# Designing an antibody Fv against a Bacillota helix-turn-helix protein

The target is a helix-turn-helix protein from Bacillota.

Target sequence: MIQERKVHENVELIRVAKGVTKKYIADKLGLSLQGYRHIGNGAVSLDVERLKIIADALGEDVKIFFKSELTDEVINRINNSIHNK

Starting Fv, numbered sequentially along each chain: VH: QVQLVQSGAEVKKPGSSVKVSCKASGGSISDDIISWVRQAPGQGLEWMGWIIPLFDKANYAQKFQGRVIITADESSNTAYMELNSLKSEDTAVYYCAKEMDGDDDDGGHDMDLIFDIWGQGTMVTVSS VL: DIVLTQTPLSLPVSLGDQASISCRSSQSFLYGGYPIPVHWYLQKPGQSPKLLIYKTSNRASGVPDRFSGSGSGTDFTLKISRVEAEDLGVYFCSQARYVSSLTFGAGTKLELK

Co-folded model of the target and the binder:
Amino acid sequence: MIQERKVHENVELIRVAKGVTKKYIADKLGLSLQGYRHIGNGAVSLDVERLKIIADALGEDVKIFFKSELTDEVINRINNSIHNK
Amino acid sequence: QVQLVQSGAEVKKPGSSVKVSCKASGGSISDDIISWVRQAPGQGLEWMGWIIPLFDKANYAQKFQGRVIITADESSNTAYMELNSLKSEDTAVYYCAKEMDGDDDDGGHDMDLIFDIWGQGTMVTVSS
Amino acid sequence: DIVLTQTPLSLPVSLGDQASISCRSSQSFLYGGYPIPVHWYLQKPGQSPKLLIYKTSNRASGVPDRFSGSGSGTDFTLKISRVEAEDLGVYFCSQARYVSSLTFGAGTKLELK
């Protein structure tokens, strides 16, 4: 059975694909690097208000993080842009 | 550099509780995972759970769920582990450990528990 | 939960020998296909564990280069190129899954023949 990724996993995949640092996101959230690290790794639950800030910081619609298929489509778009450069 | 100093050895009777402290110096542990690991005499290491003090978020190993309470006091930079309903098989050295600081240059797959700083250990003996 | 199987449980050596310790994991990947790394600790008699190797192959601060870690999938190895007296003790491998649980191997005692 195919299993959907968790929201924090999709967030981290997009952050990495876009080359955005954890520190940049942490600053937007008013957290230390370690504070964001624990949200990104799932140790601390990612609440909706923080997710909205993260989505804005990453330049994406918040909805993509709820569906791995949508997350993967964004990653593919990024990868195609890198290859066309 | 952070150092972790634990409270002293304790002798307890079956059915009682113990609370071990883990005080940090040389840096704040507020946004770190602080883990508790025990070792029965002659045995291996057994993870009990962890806390992130800043978020007051604790997570427990299944075996200890319902018997262990892990807390922290940010003002004193101290973590605590309380184990209830003690039995003779709870005789062990109890360690606290601080997670290794993460960095910002990895691939973002930081779903790991790595402990580079350990307390000296606290012997808890449970006997009649 | 992850099960870690260490072999051997006891490894008698002479000083100067090469030593190799194995750690086999019951799981190889997290969600998304990311590999699960292994970490290694040394516990000398009467002491707390100390981190030696993290994320499979990285030496912790102050760890001599005679220690090396390797592995992939479910099979991991710690090697000591030339055993010194200070290397004697019990070696533990560890893994975590999604920061939700931590597993240690049973330990390998490195001891003199």
């Amino acid at each position: 059975m195919i299993q959907e990724r968790k929201v924090h996993e999709n967030v981290e995949l997009i952050r990495v694909a876009k080359g955005v640092t954890k520190k940049y996101i942490a600053d937007k959230l008013g957290l230390s690097l370690q504070g964001y690290r624990h949200i990104g790794n799932g140790a601390v639950s990612l609440d909706v208000e923080r997710l909205k800030i993260i989505a804005d910081a990453l330049g994406e619609d918040v909805k993509i993080f709820f569906k791995s298929e949508l997350t993967d489509e964004v990653i593919n778009r990024i990868n195609n842009s890198i290859h066309n450069k | 550099q952070v150092q972790l100093v634990q409270s002293g050895a304790e002798v307890k009777k079956p059915g009682s509780s113990v609370k071990v402290s883990c005080k940090a110096s040389g840096g704040s542990i507020s946004d770190d995972i602080i883990s508790w690991v025990r070792q029965a005499p002659g045995q291996g290491l057994e993870w009990m759970g962890w806390i992130i003090p800043l978020f007051d978020k604790a997570n427990y190993a299944q075996k200890f769920q319902g018997r262990v309470i892990i807390t922290a006091d940010e003002s004193s930079n101290t973590a605590y582990m309380e184990l209830n309903s003690l039995k003779s098989e709870d005789t062990a050295v109890y360690y606290c450990a601080k997670e290794m600081d993460g960095d910002d240059d990895d691939g973002g797959h930081d779903m790991d528990l790595i402990f580079d700083i350990w307390g000296q250990g606290t012997m808890v003996t449970v006997s009649s | 939960d992850i099960v870690l199987t260490q072999t051997p449980l006891s490894l008698p050596v002479s000083l100067g020998d090469q030593a190799s310790i194995s750690c086999r994991s019951s799981q190889s990947f997290l969600y998304g296909g990311y590999p699960i790394p292994v970490h290694w600790y040394l516990q000398k008699p009467g002491q707390s564990p100390k981190l030696l190797i993290y994320k499979t192959s990285n030496r912790a601060s102050g760890v001599p280069d005679r220690f090396s870690g390797s592995g992939s999938g479910t099979d991991f190895t710690l090697k000591i190129s030339r055993v010194e007296a200070e290397d004697l003790g019990v070696y533990f491998c560890s893994q975590a899954r999604y920061v939700s649980s931590l597993t240690f191997g049973a330990g390998t005692k490195l001891e003199l023949k």

The structures and binding effects described here, however plausible, are computed rather than measured.

## Round 1

How does mutating heavy-chain histidine 109 to leucine affect binding?

Result: Favourably. Predicted binding improves, and this becomes the current lead. His109, in CDR-H3, has no stable target contact, whereas Leu109 rests against target Glu12, probably giving the loop a nonpolar foothold on that helix. Nearby contacts shift too, with the heavy-chain Asp103 backbone gaining a hydrogen bond to target Lys22.

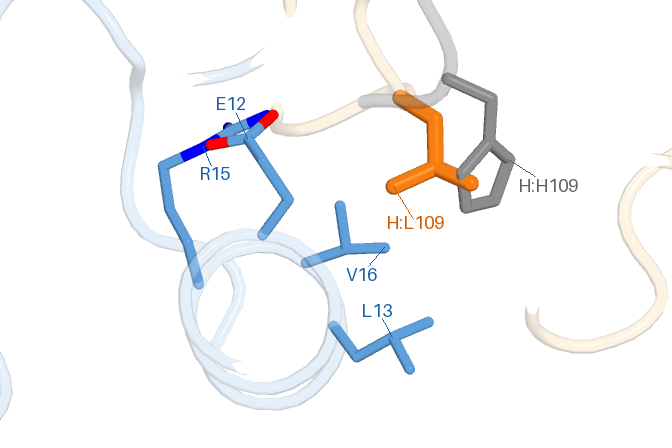
Heavy-chain histidine 109 (gray) to leucine (orange), with target Glu12, Leu13, Arg15 and Val16 in blue. Each close-up shows one of several predicted models, with close polar atoms joined by dashes; some don't hold up in repeat predictions, and the text doesn't count them.

## Round 2

Is light-chain valine 99 to proline worth making?

Result: Not for binding, where no change is expected, so the lead stays. Valine packs against target Asn41 and Ala43, while proline keeps only Ala43. Light-chain Tyr98 picks up both residues, which may compensate.

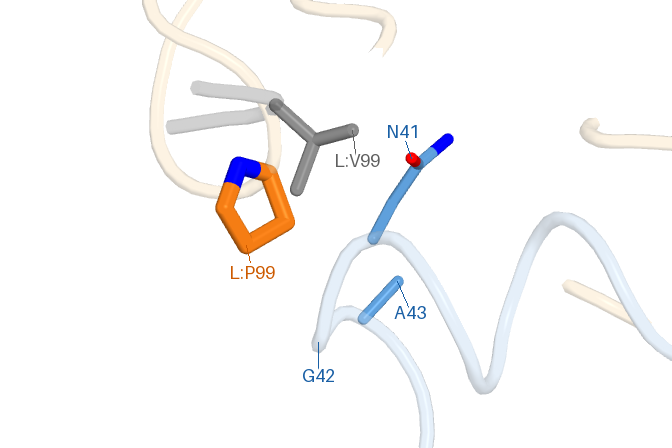
Light-chain valine 99 to proline, beside target Asn41, Gly42 and Ala43.

## Round 3

True or false: with heavy-chain aspartate 32 to glutamine, the antibody binds less well than the current lead?

Result: False. It is predicted to bind about as well, and aspartate stays. Glutamine gives up this CDR-H1 position's hydrogen bond to target Gln34 and only grazes Gln34 and His38, suggesting that the bond contributes little.

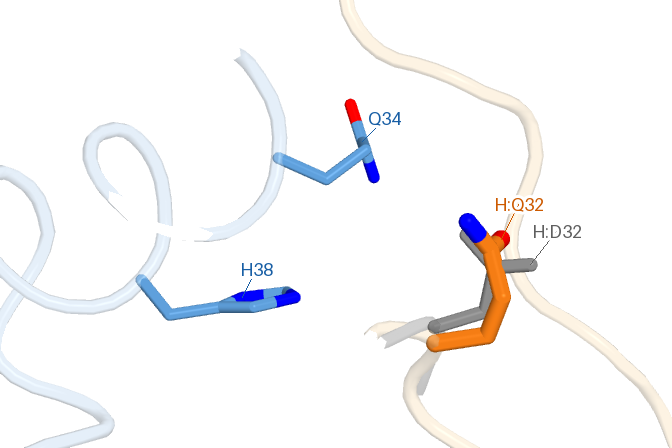
Heavy-chain aspartate 32 to glutamine, near target Gln34 and His38.

## Round 4

Is there any binding benefit from heavy-chain aspartate 106 to tyrosine?

Result: Neither benefit nor harm is predicted, and the lead is unchanged. Aspartate skims target Gly19 and Val20, while tyrosine lies against target Thr21. The added aromatic surface apparently brings no net gain.

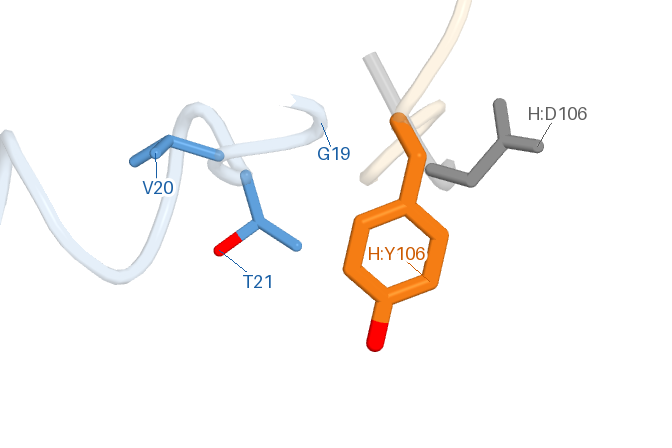
Heavy-chain aspartate 106 to tyrosine, with target Gly19, Val20 and Thr21.

## Round 5

What is the effect of combining heavy-chain isoleucine 52 to leucine and glutamate 99 to asparagine?

Result: Unfavourable. Predicted binding suffers, and both mutations are dropped. Leu52 still meets target His38, as isoleucine does. Glu99, however, forms a salt bridge with target Arg37 and hydrogen bonds to target Gln34 and His38, and the shorter, neutral asparagine keeps none of these. That loss is the likelier cause, although neither mutation is tested alone.

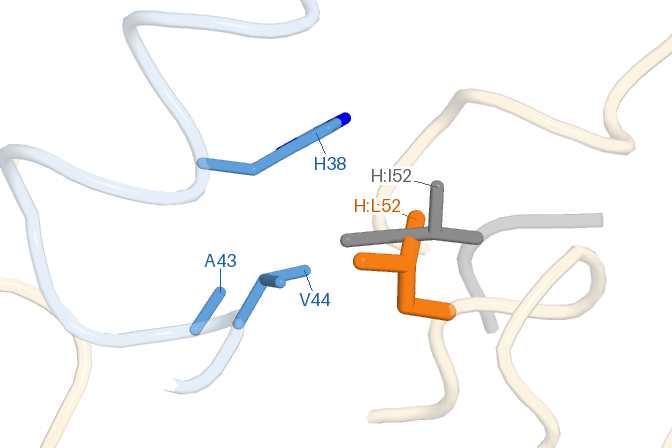
Heavy-chain isoleucine 52 to leucine, with target His38, Ala43 and Val44.

## Round 6

Would heavy-chain aspartate 104 to asparagine be worthwhile?

Result: No change in binding is expected, so the lead stands. Asparagine loses the contact with target Thr21 but keeps the hydrogen bond to the target Lys23 backbone and the packing against Lys23 and Leu33. The negative charge seems dispensable here.

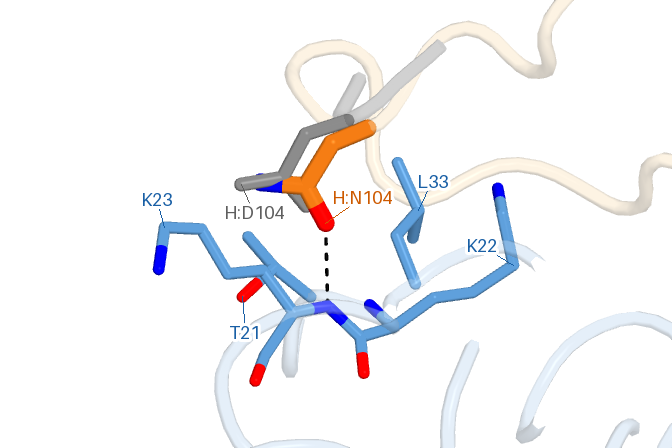
Heavy-chain aspartate 104 to asparagine, among target Thr21, Lys22, Lys23 and Leu33.

## Round 7

True or false: heavy-chain aspartate 31 to arginine, together with heavy-chain aspartate 101 to isoleucine, weakens binding?

Result: True. Predicted binding is far worse, and the pair is discarded. In the lead, Asp31 hydrogen-bonds to target Ser32, leans on target Gln34 and bonds through its backbone to target His38, while Asp101 only brushes Gln34. The mutant cannot be placed reliably on the target, so its contacts are unknown. Losing acidic groups and adding a bulky cation may suit this lysine- and arginine-bearing surface poorly, but neither mutation can be singled out.

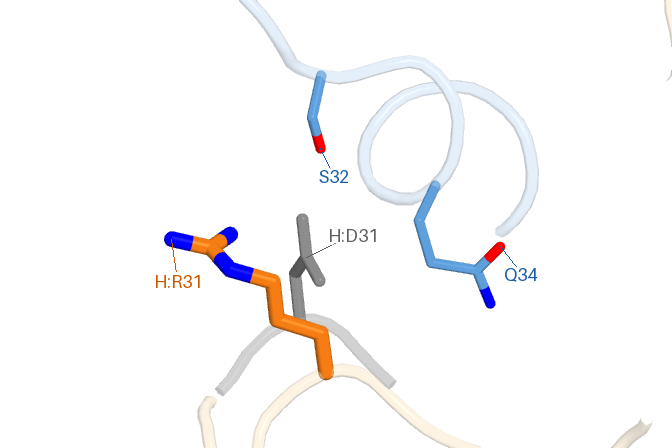
Heavy-chain aspartate 31 to arginine, with target Ser32 and Gln34.

## Round 8

Does binding gain anything from light-chain tyrosine 98 to valine?

Result: No gain and no loss are predicted, and tyrosine stays. Its ring only just reaches target Glu9, and valine makes no lasting contact, so there seems little to lose.

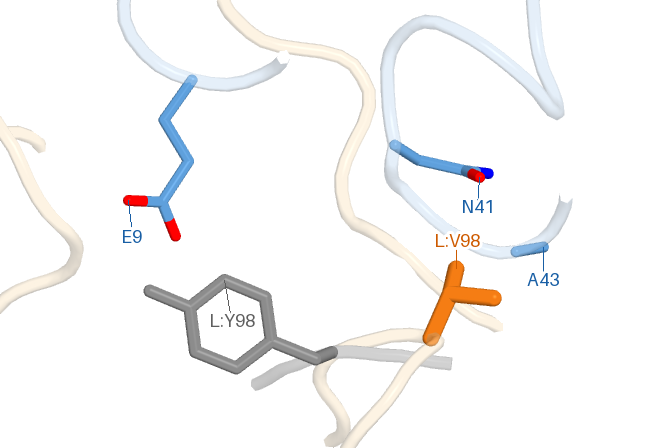
Light-chain tyrosine 98 to valine, with target Glu9, Asn41 and Ala43.

## Round 9

How does binding respond to heavy-chain aspartate 32 to tyrosine?

Result: Neutrally. Modelled binding is essentially unaltered, and the lead holds. A hydrogen bond to target Gln34 gives way to packing against the same residue, apparently an even trade.

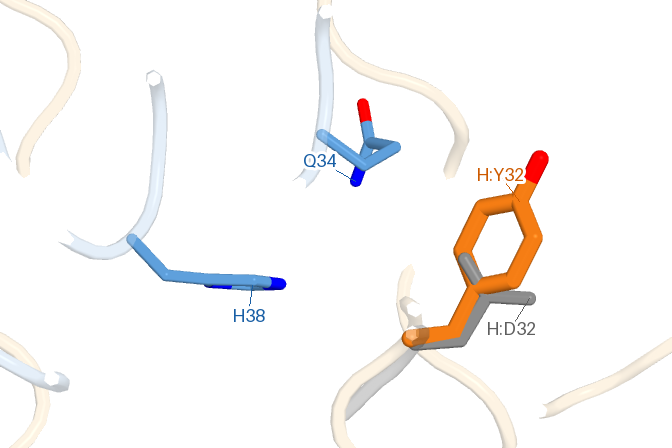
Heavy-chain aspartate 32 to tyrosine, beside target Gln34 and His38.

## Round 10

Is heavy-chain glycine 107 to alanine worth it?

Result: Probably, yes. A gain in binding is predicted, and this becomes the current lead. Glycine merely grazes target Val16, whereas alanine nestles against target Gly19 and Thr21 and hydrogen-bonds through its backbone to target Arg15.

The surrounding loop trades contacts as well. Heavy-chain Asp106 and Gly108 gain backbone hydrogen bonds to target Lys22, and Asp106 adds a salt bridge to it, while heavy-chain Asp103 and Asp104 lose hydrogen bonds. Alanine is less flexible than glycine and may steady a better-fitting loop shape.

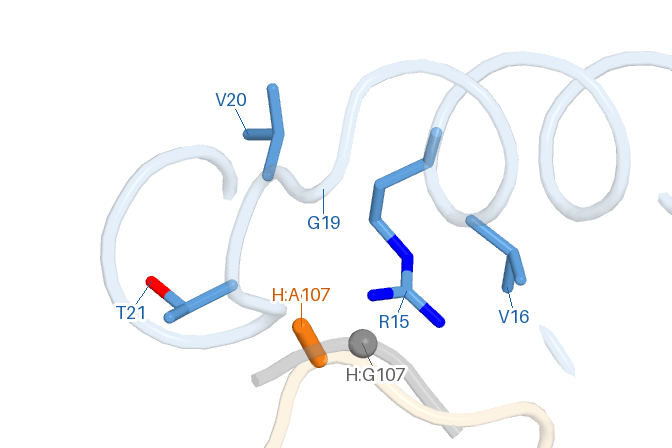
Heavy-chain glycine 107 to alanine, with target Arg15, Val16, Gly19 and Thr21.

## Round 11

True or false: with heavy-chain leucine 54 to tyrosine and light-chain glycine 32 to asparagine, binding falls below the current lead's?

Result: False. Computed binding is about the same, and neither is kept. Tyr54 reaches target Leu31, where leucine has no stable contact. Asn32 swaps glycine's faint touch on target Leu13 for equally faint ones on Ile2, Arg5 and Glu9. Light-chain Tyr31 and Tyr34 lose their packing against target Leu13, so gains and losses may cancel.

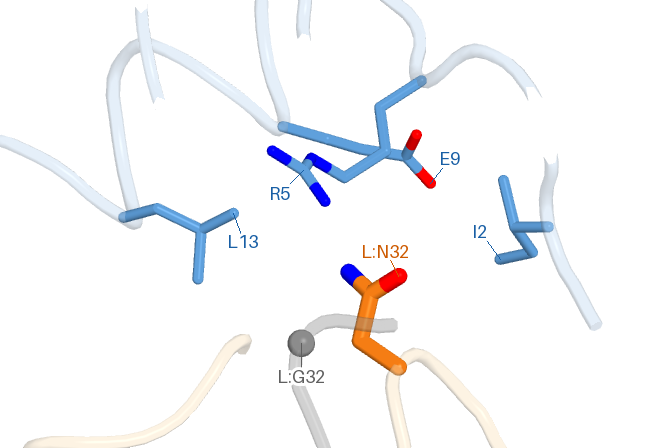
Light-chain glycine 32 to asparagine, near target Ile2, Arg5, Glu9 and Leu13.

## Round 12

Is there any benefit from pairing heavy-chain aspartate 32 to tyrosine with heavy-chain aspartate 56 to glycine?

Result: Yes, a predicted benefit, and both join the current lead. Tyr32 again replaces a hydrogen bond to target Gln34 with packing, while position 56 in CDR-H2 has no stable contact before or after. Heavy-chain Glu99 gains packing against target His38, and the heavy-chain Met100 backbone now bonds to target Arg37.

Tyr32 alone is neutral on the earlier lead, so the gain could come from Gly56, from the pairing, or from Tyr32 behaving differently with Ala107 present. The contacts do not settle which.

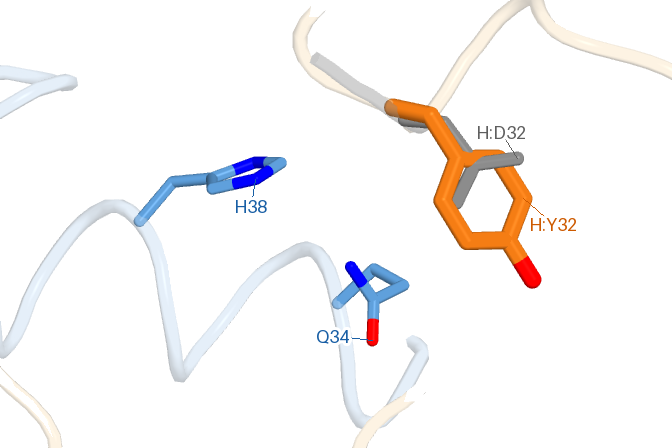
Heavy-chain aspartate 32 to tyrosine, with target Gln34 and His38.

## Round 13

What does heavy-chain leucine 54 to tyrosine do on its own?

Result: Its predicted effect is neutral, and leucine stays. Neither side chain engages the target steadily in this design, which probably explains the tolerance.

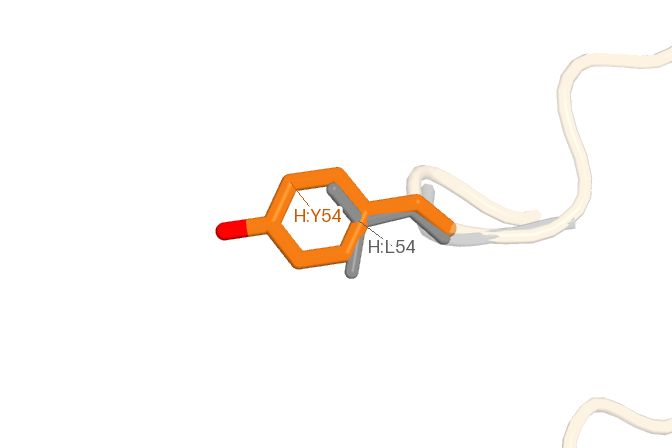
Heavy-chain leucine 54 to tyrosine, with no target residue close enough to draw.

## Round 14

Are heavy-chain tyrosine 32 to alanine and light-chain tyrosine 34 to phenylalanine worth making together?

Result: Probably not. Binding is predicted to fall, so both tyrosines stay. Phe34 preserves the packing against target Leu13 and Val16. Ala32 loses target Gln34 and only skims target His38, while heavy-chain Glu99 loses its hold on that histidine. This points to the alanine, though the pair does not isolate it.

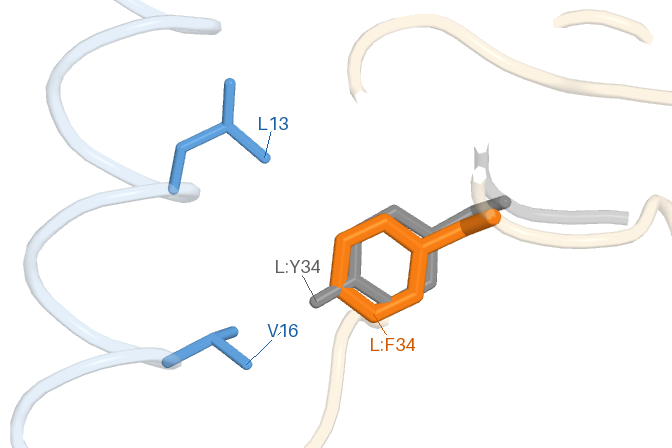
Light-chain tyrosine 34 to phenylalanine, beside target Leu13 and Val16.

## Round 15

True or false: changing heavy-chain alanine 107 to glycine leaves the antibody binding less well?

Result: True. Predicted binding is weaker, and alanine is retained. The contacts with target Arg15, Gly19 and Thr21 give way to a slight brush with Val16, and heavy-chain Asp106 and Gly108 lose their backbone bonds to target Lys22. This largely reverses round 10, supporting the idea that alanine organises the loop.

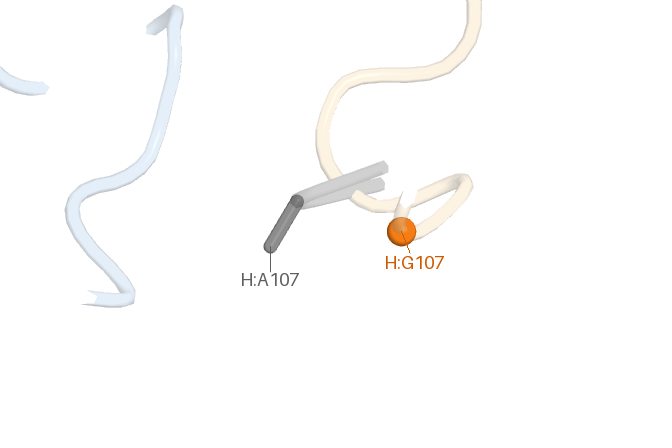
Heavy-chain alanine 107 to glycine, with the old binder laid onto the new pose and no target residue close enough to draw.

## Round 16

Does heavy-chain aspartate 105 to glutamate offer any binding benefit?

Result: No benefit and no harm are expected, and the lead stays. Both acids make only glancing contact with target Thr21, so the extra length appears to find no new partner.

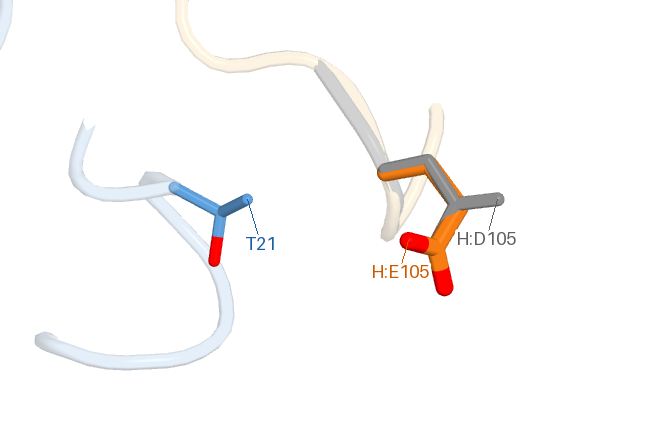
Heavy-chain aspartate 105 to glutamate, near target Thr21.

## Which design comes out best?

The lead from round 12 is best overall, with a confidently modelled interface and far better predicted binding than the start. It carries heavy-chain aspartate 32 to tyrosine, aspartate 56 to glycine, glycine 107 to alanine and histidine 109 to leucine.

Final sequence: VH: QVQLVQSGAEVKKPGSSVKVSCKASGGSISDYIISWVRQAPGQGLEWMGWIIPLFGKANYAQKFQGRVIITADESSNTAYMELNSLKSEDTAVYYCAKEMDGDDDDAGLDMDLIFDIWGQGTMVTVSS VL: DIVLTQTPLSLPVSLGDQASISCRSSQSFLYGGYPIPVHWYLQKPGQSPKLLIYKTSNRASGVPDRFSGSGSGTDFTLKISRVEAEDLGVYFCSQARYVSSLTFGAGTKLELK

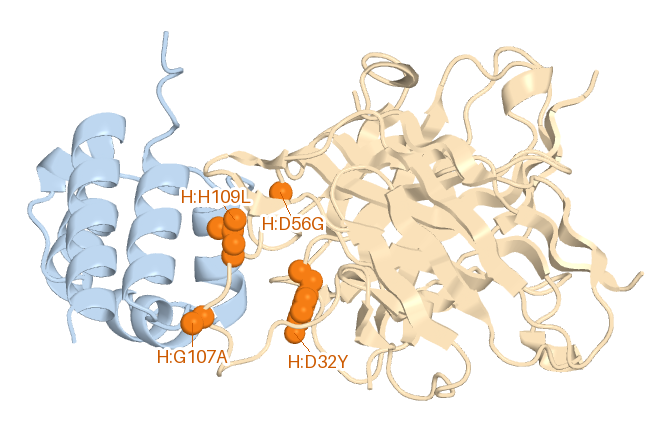
The final complex, with the target pale blue, the binder pale orange and the side chains that differ from the start as orange spheres.

## What does this target want from a binder?

The predictions favour a CDR-H3 that fits closely along the target from Arg15 to Lys23. The clearest preferences are alanine over glycine at heavy-chain 107 and nonpolar leucine over histidine at heavy-chain 109, which ends up against target Val16. Acidic heavy-chain Asp106 and Asp110 pair with target Lys22 and Arg37 respectively, although not every acid in the loop is needed: asparagine serves at 104, as does tyrosine at 106 before the loop rearranges.

Around target Ser32, Gln34 and His38, the models favour keeping heavy-chain Asp31 and Glu99, along with Tyr32 in combination with Gly56. These preferences all rest on paired mutations.

Nonpolar and aromatic side chains supply most of the remaining modelled interface. Heavy-chain Ile33 and Ile52 cover target His38. Heavy-chain Trp50, Phe55 and Met111 join light-chain Val99 around target Asn41, Ala43 and Val44, while light-chain Tyr31 and Tyr34 lie along the target helix bearing Leu13.

The predictions argue against glycine at heavy-chain 107 and, less certainly, against a short neutral residue at heavy-chain 99, alanine at heavy-chain 32, or arginine and isoleucine together at heavy-chain 31 and 101. Single swaps at loosely engaged positions, such as heavy-chain 54 and 105 or light-chain 98, are expected to change little.